Q: A phenylalanine on a loop, just ahead of a helix, is the only aromatic residue in this site on a BON domain-containing protein from a Solirubrobacterales bacterium.

The target sequence is: MSNDNVIVDEIRVALEHDSRLPHPAEVAISEQAGTVTLRGTVASPGQRRAAVQIAKTVAGVRDVEDELRVDPRDRFDDDQIRGVAIQALMSDREVPDGRIKVTVVDSWLTLKGEVKHQYESNAAFEAVCGIPGVGGITNEIRVVTAGVDG

The starting design, a 92-residue minibinder, is: SYRERLVEENVKEMIKLLREGKSVEEAAKFSEEFVLKKGKSIEDAMELFSESYRELQKQKDITPSERFALGIASYKAWENVYIKDEERKASQ

Predicted starting complex, target first:
């Protein structure tokens, strides 16, 4: 069957040209009735997010079913991952200093704390989502408005 | 600017050390000494580490494994400075 799919072809090209995805061939793409399914593996939560966002930018895509698995290519101990995560959070200007704690267990990173704005929680996730060796992230940061603090 | 050159020098030297086969600990030791020598205060040294980490994330010609190793080195250097500052305060 010769089944040309413009949507799949465009997603393939977009994935192949995005520097955030060093192994785009490991992402399998299918499409039916405007619903795109992404399968296969990526090396980090950030790569997973990037692949989904790229697929969403392509004309004709109505929905993306994310069936990607995160399989880090390198294995690092939890203390090393935690150290890099702390450095990343301290170095991000949108992440409030001293408000967020990091724990890492079996390559699963959990963010906890309280921030004033949603963008600060989003920045914390963005700061850590590309760290090699991280297999998943749970963001437990609470957004607490000024009225709640006062 | 002078600040940007300091930050680039710190990052480039750490990259060079790892590529020459030096350990993460050796790269961290370099960075610790570099930042303490060039920083105007402990506070400024902490800012230099943050700037260096951001510069590291902009490097396009390093592998993900190298970027992670440099991140560990950066954190270890920061931690070493933090420990030395705590020891100085305890001796006062």

What are the comparisons based on?

A: Every structure and every substitution's effect is computed by a predictive model, not measured.

Q: The first trial is S74->T, in the binder's fourth helix. The starting design has no reliably placed complex, so the serine has no contacts to describe. Is the substitution positive, negative or null for predicted affinity?

A: Positive, most likely, and by a large margin. The binder now settles into a defined position, with T74 against Q87 on the target's helix. A side chain slightly larger than serine may reach that glutamine better, though this contact hardly explains so large an effect. The variant becomes the current lead.

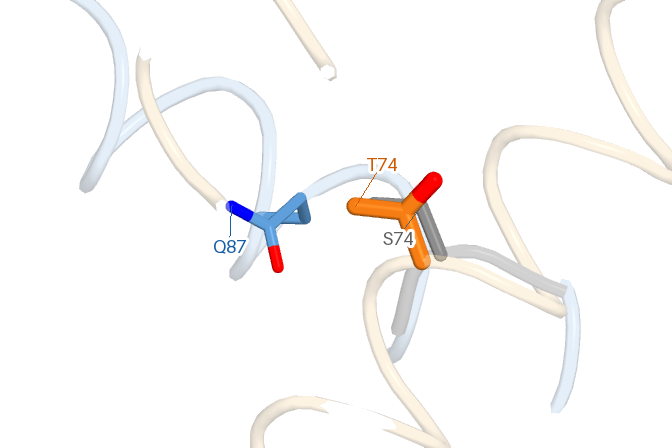
S74->T beside target Q87, with the old side chain in gray, the new one in orange and the target in blue. Only one of the repeated predictions is pictured each time, with dashes for its possible hydrogen bonds; the text counts only contacts that most of the models share.

Q: On the same binder helix, I72 rests against target Q80 and V84. Does I72->Y improve binding?

A: Yes, greatly, in the prediction. The tyrosine meets the same target residues, while binder P64 and R67 come into contact with target P132 and binder Y75 leaves target M90. The broad ring may cover the target's helix better and shift the binder toward the P132 loop. Y72 joins T74 in the current lead.

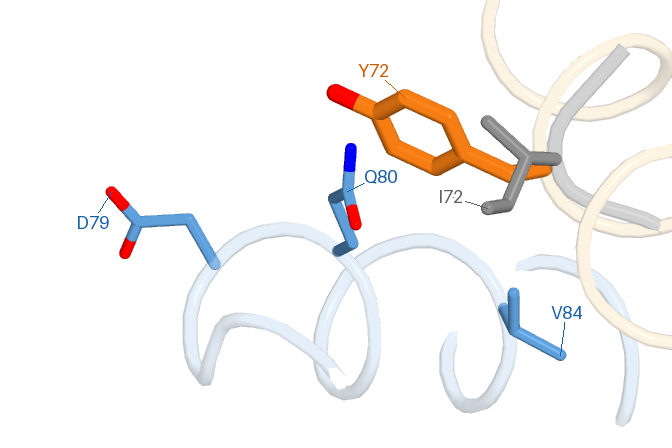
I72->Y with target D79, Q80 and V84.

Q: Binder Y75, also in the fourth helix, lies over target G83, I86 and Q87. Which bin does Y75->L go in: stronger binder, weaker binder or no change?

A: A much weaker binder, as modelled. The variant cannot be placed on the target with any certainty. Glycine leaves an opening on a helix surface, and a flat ring probably covers the one at G83 in a way that the shorter, branched leucine cannot. Y75 stays.

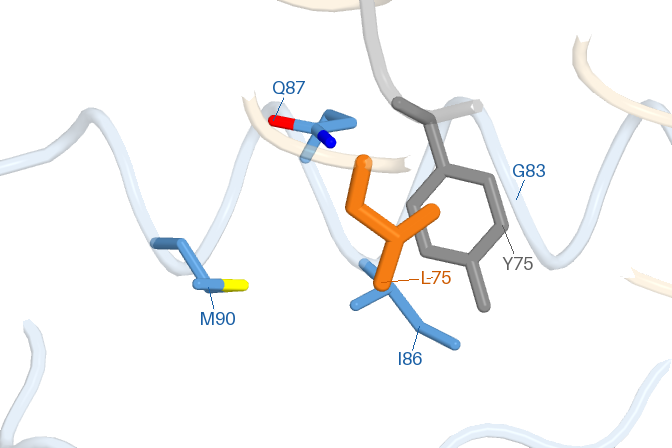
Y75->L with target G83, I86, Q87 and M90.

Q: In the binder's third helix, F49 only grazes target Q87 and S91. Does the F49->H variant lose affinity?

A: No, predicted affinity is about preserved. Histidine still brushes Q87. Elsewhere, binder R54 picks up target R93, and binder R67 no longer leans on target P132. Position 49 seems too peripheral for the choice between these rings to matter, and the current lead keeps F49.

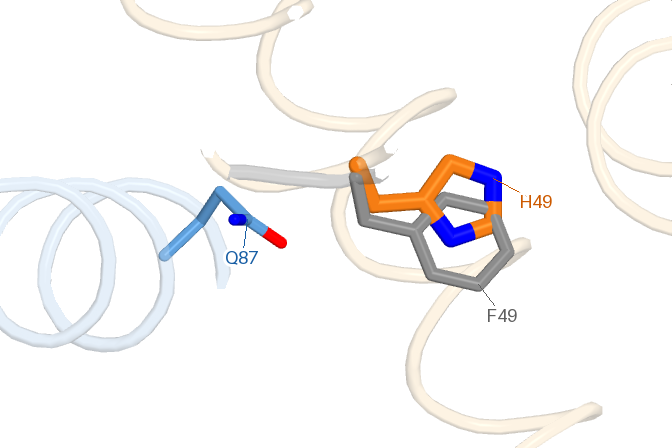
F49->H beside target Q87.

Q: Binder R67, in the fourth helix, hydrogen-bonds to the backbone of target G130 and touches P132. Suppose R67->W is introduced. What happens to binding?

A: Binding is expected to stay put. Tryptophan gives up the hydrogen bond but lies against target V84, I131 and P132, and binder Y72 reaches target G83. The added nonpolar contact may simply offset the lost polar one. The substitution is not carried forward.

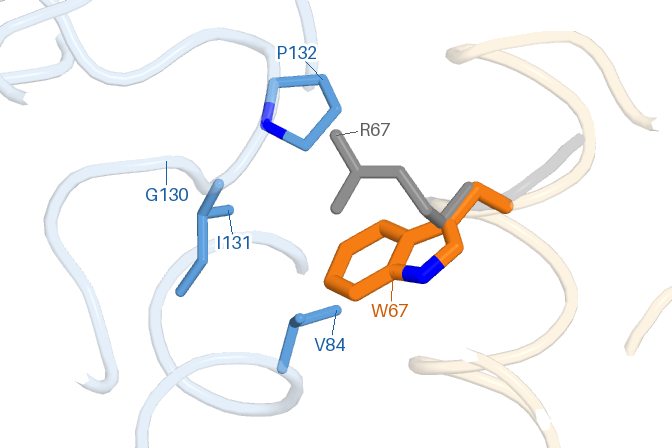
R67->W with target V84, G130, I131 and P132.

Q: One turn along that helix, binder G71 scarcely reaches target V84 and Q87. How would you rate G71->V for affinity: positive, negative or null?

A: Null, most likely. Valine makes fuller contact with V84 and Q87, and binder R54 meets target R93, but binder P64 and R67 both come off target P132. There appears to be room for a side chain here, although filling it may tip the binder away from the loop. G71 remains.

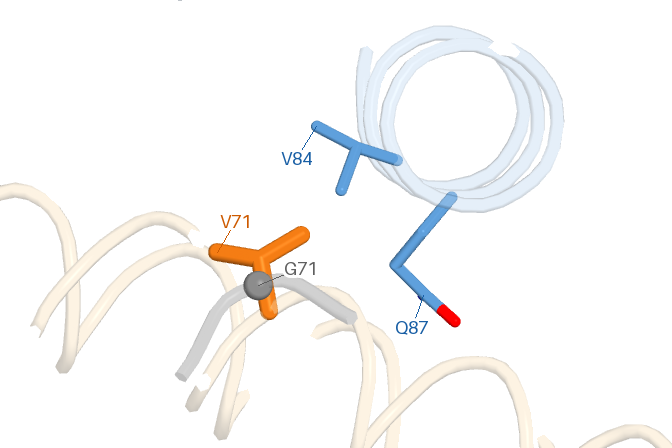
G71->V with target V84 and Q87.

Q: Back at binder position 74, the threonine sits against target Q87. Does T74->D improve binding?

A: No, it is predicted to be roughly neutral. Aspartate stays against Q87 and adds a hydrogen bond to it, while binder R67 loses its packing with target P132. Since aspartate does about as well, threonine's methyl group is probably not essential. The new bond may only repay the cost of drawing a charged group partly out of water. The current lead keeps T74.

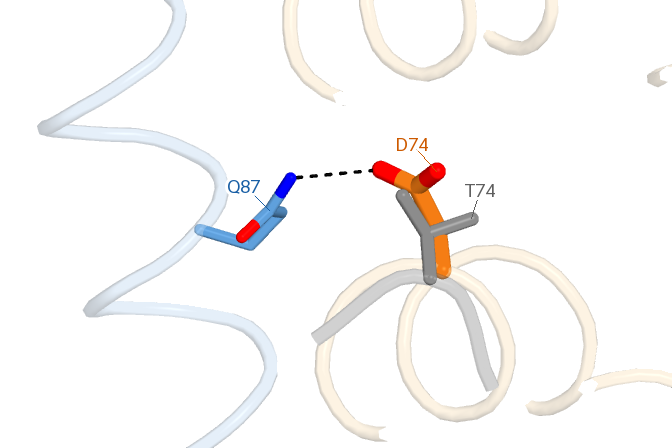
T74->D beside target Q87.

Q: Binder F68, in the fourth helix, nestles among target F76, Q80, I81, V84, I131 and P132, a largely hydrophobic patch where helix and loops meet. Does F68->L sort as a stronger binder, a weaker binder or no change?

A: A stronger binder, by the prediction. Leucine keeps F76, I81, V84 and P132 and lets go of Q80 and I131. Around it, binder Y53 gains target V84, binder S65 gains target F76, and binder Y72 trades target V84 for G83. The smaller side chain plausibly lets the neighbouring surfaces settle together. L68 is carried forward with Y72 and T74.

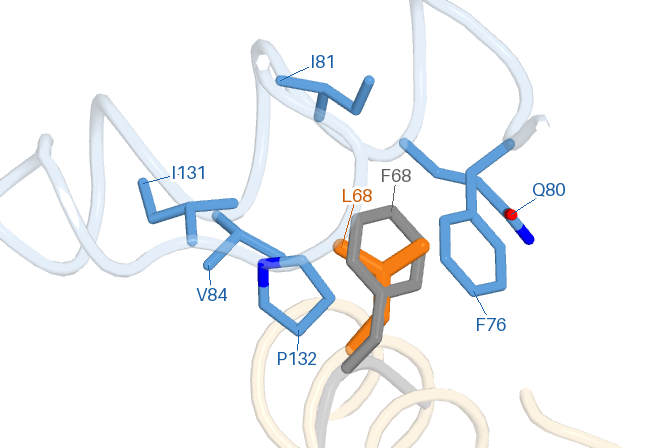
F68->L among target F76, Q80, I81, V84, I131 and P132.

Q: With that leucine now against target F76, I81, V84 and P132, does the L68->H variant lose affinity?

A: Yes, the model has it losing affinity. Histidine touches the same residues and even hydrogen-bonds to the backbone of P132, but binder Y53 parts from target V84 and binder S65 from target F76. Burying a polar ring among hydrophobic side chains probably costs more than the bond returns. L68 stays.

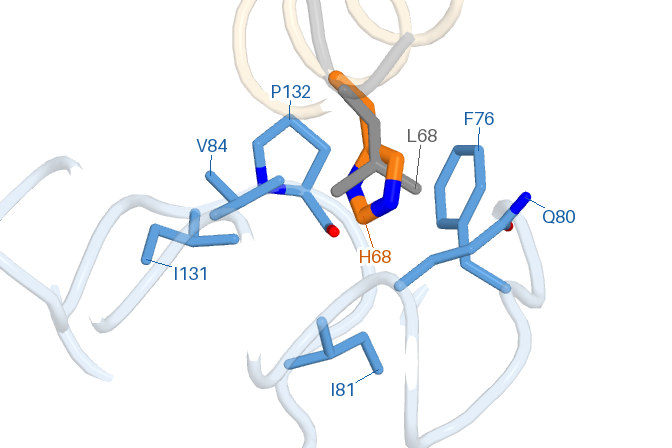
L68->H among target F76, Q80, I81, V84, I131 and P132.

Q: In the current lead, binder R67 leans on target P132. What happens to binding if R67->L goes in?

A: Predicted binding decreases. Leucine still touches P132, yet farther along the helix binder Y75 loses target Q87. The local contacts do not explain the drop. Loss of charge alone is a doubtful reason, since tryptophan is tolerated here in the design carrying F68. R67 is retained.

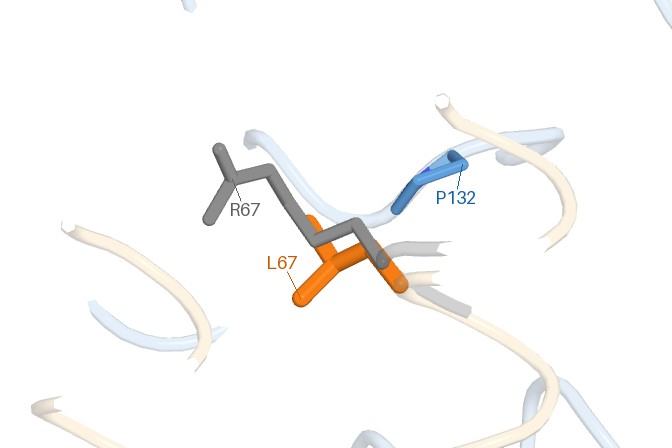
R67->L beside target P132.

Q: Binder S50, in the third helix, contacts target S91. Is S50->T positive, negative or null for affinity?

A: Most likely null, going by the prediction. Threonine keeps the S91 contact, and binder R54 now rests on that serine too. At this end of the target's helix, an extra methyl group seems to find little to bury itself against. The current lead is unchanged.

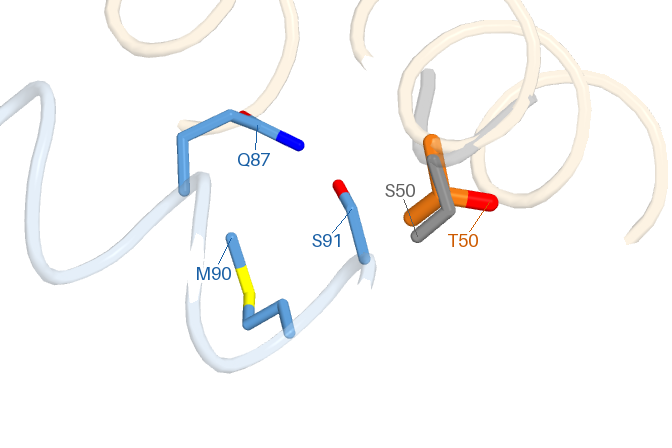
S50->T with target Q87, M90 and S91.

Q: L68->I swaps the binder's leucine, lodged against target F76, I81, V84 and P132, for its isomer. Does that improve binding?

A: No, it makes the computed binding worse. Isoleucine holds on to F76 and P132 and touches Q80, but it misses I81 and V84, and binder Y75 slips off target Q87. The two residues are alike in size and hydrophobicity, so shape is the likely cause: leucine branches farther from the backbone and may push its methyl groups deeper into the patch. The current lead keeps L68.

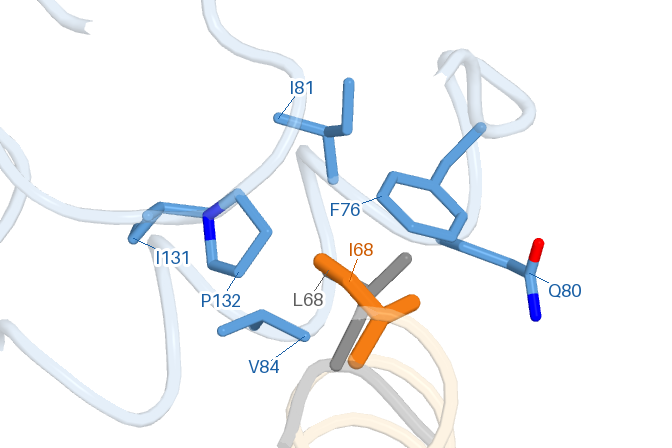
L68->I among target F76, Q80, I81, V84, I131 and P132.

Q: From the binder's third helix, Y53 stretches across target V84, Q87, A88 and S91. Where does Y53->V belong: stronger, weaker or no change?

A: It is predicted to be far weaker. No trustworthy arrangement of the complex emerges, so there are no new contacts to read. Valine is probably too short to span successive turns of the target's helix as tyrosine does. The substitution is dropped.

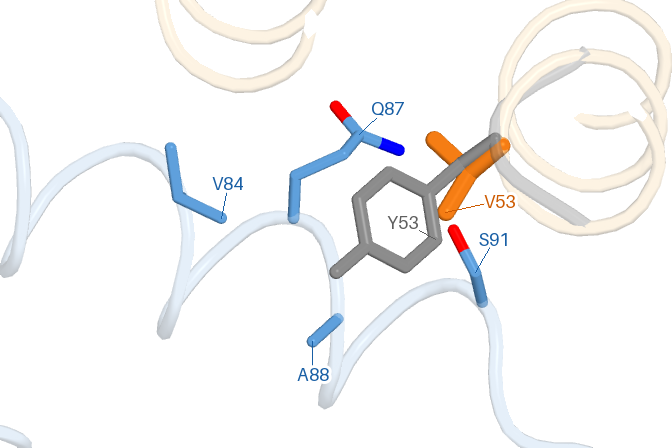
Y53->V, with the variant superimposed on the earlier design's pose, beside target V84, Q87, A88 and S91.

Q: Y53->H puts a different ring where the binder's tyrosine covers that stretch from target V84 to S91. Does this variant lose affinity?

A: Yes, a large loss is expected. Histidine still meets Q87, A88 and S91, but not V84. Taken with the valine result, this suggests that the position needs tyrosine's length and broad nonpolar face, which a small polar ring cannot supply. Y53 stays.

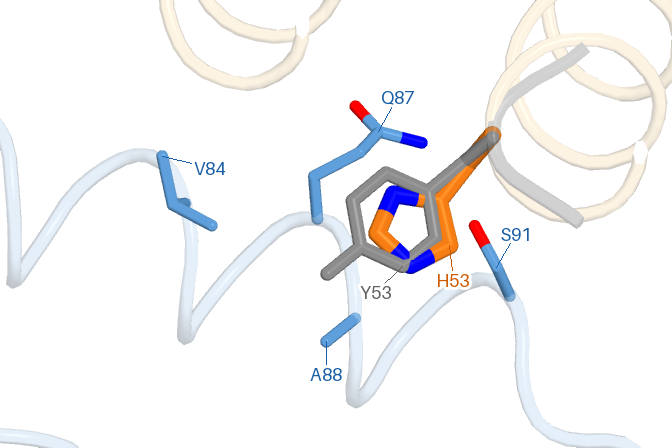
Y53->H with target V84, Q87, A88 and S91.

Q: Say S50->K replaces the binder serine next to target S91 with a long, charged side chain. What happens to binding?

A: Modelled binding stays about where it is. Lysine reaches target M90 as well as S91, without evident benefit. Serine, threonine and lysine all fare alike, as might be expected at an edge open to water. The current lead keeps S50.

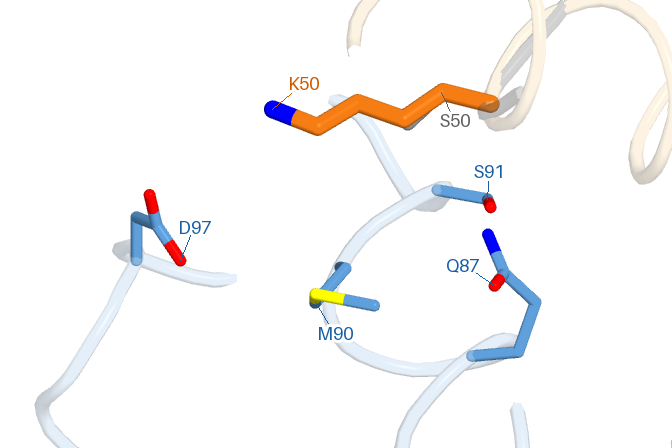
S50->K with target Q87, M90, S91 and D97.

Q: Which design comes out best overall?

A: The one carrying F68->L + I72->Y + S74->T. It ranks far above the start, and its interface is predicted with confidence.

Its sequence is: SYRERLVEENVKEMIKLLREGKSVEEAAKFSEEFVLKKGKSIEDAMELFSESYRELQKQKDITPSERLALGYATYKAWENVYIKDEERKASQ

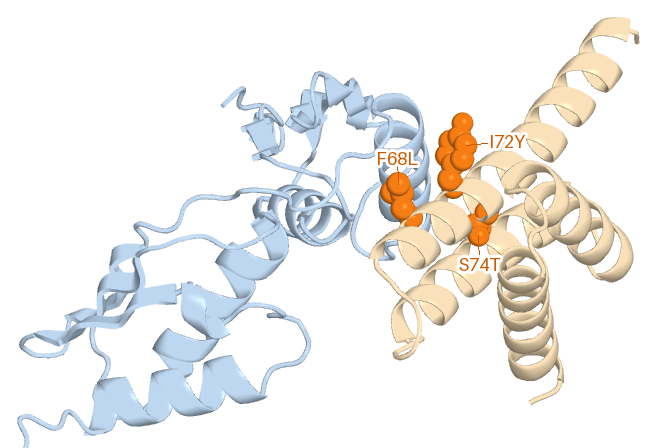
The whole final complex, with the target in pale blue, the binder in pale orange and the side chains that differ from the start as orange spheres.

Q: So what does this target want from a binder?

A: The predictions favor well-fitted, largely nonpolar cover for the target's helix from Q80 to S91 and for the loop residues F76 and P132. On the binder, that means a tyrosine at 53 to span target V84 to S91, and tyrosines at 72 and 75 around target G83. Position 68 does best with leucine, which reaches target I81 and V84 without phenylalanine's bulk. At 74, threonine or aspartate suits target Q87. Binder W78 covers target M90, though no trial tests its importance.

Binder positions 49, 50 and 71 accept the substitutions tried without predicted gain, and 67 tolerates tryptophan but fares worse with leucine. The things to avoid are smaller side chains at 53 and 75, isoleucine at 72, serine at 74, and histidine or isoleucine at 68. An added contact or hydrogen bond does not by itself raise predicted affinity, so each needs weighing against what the rest of the interface gives up.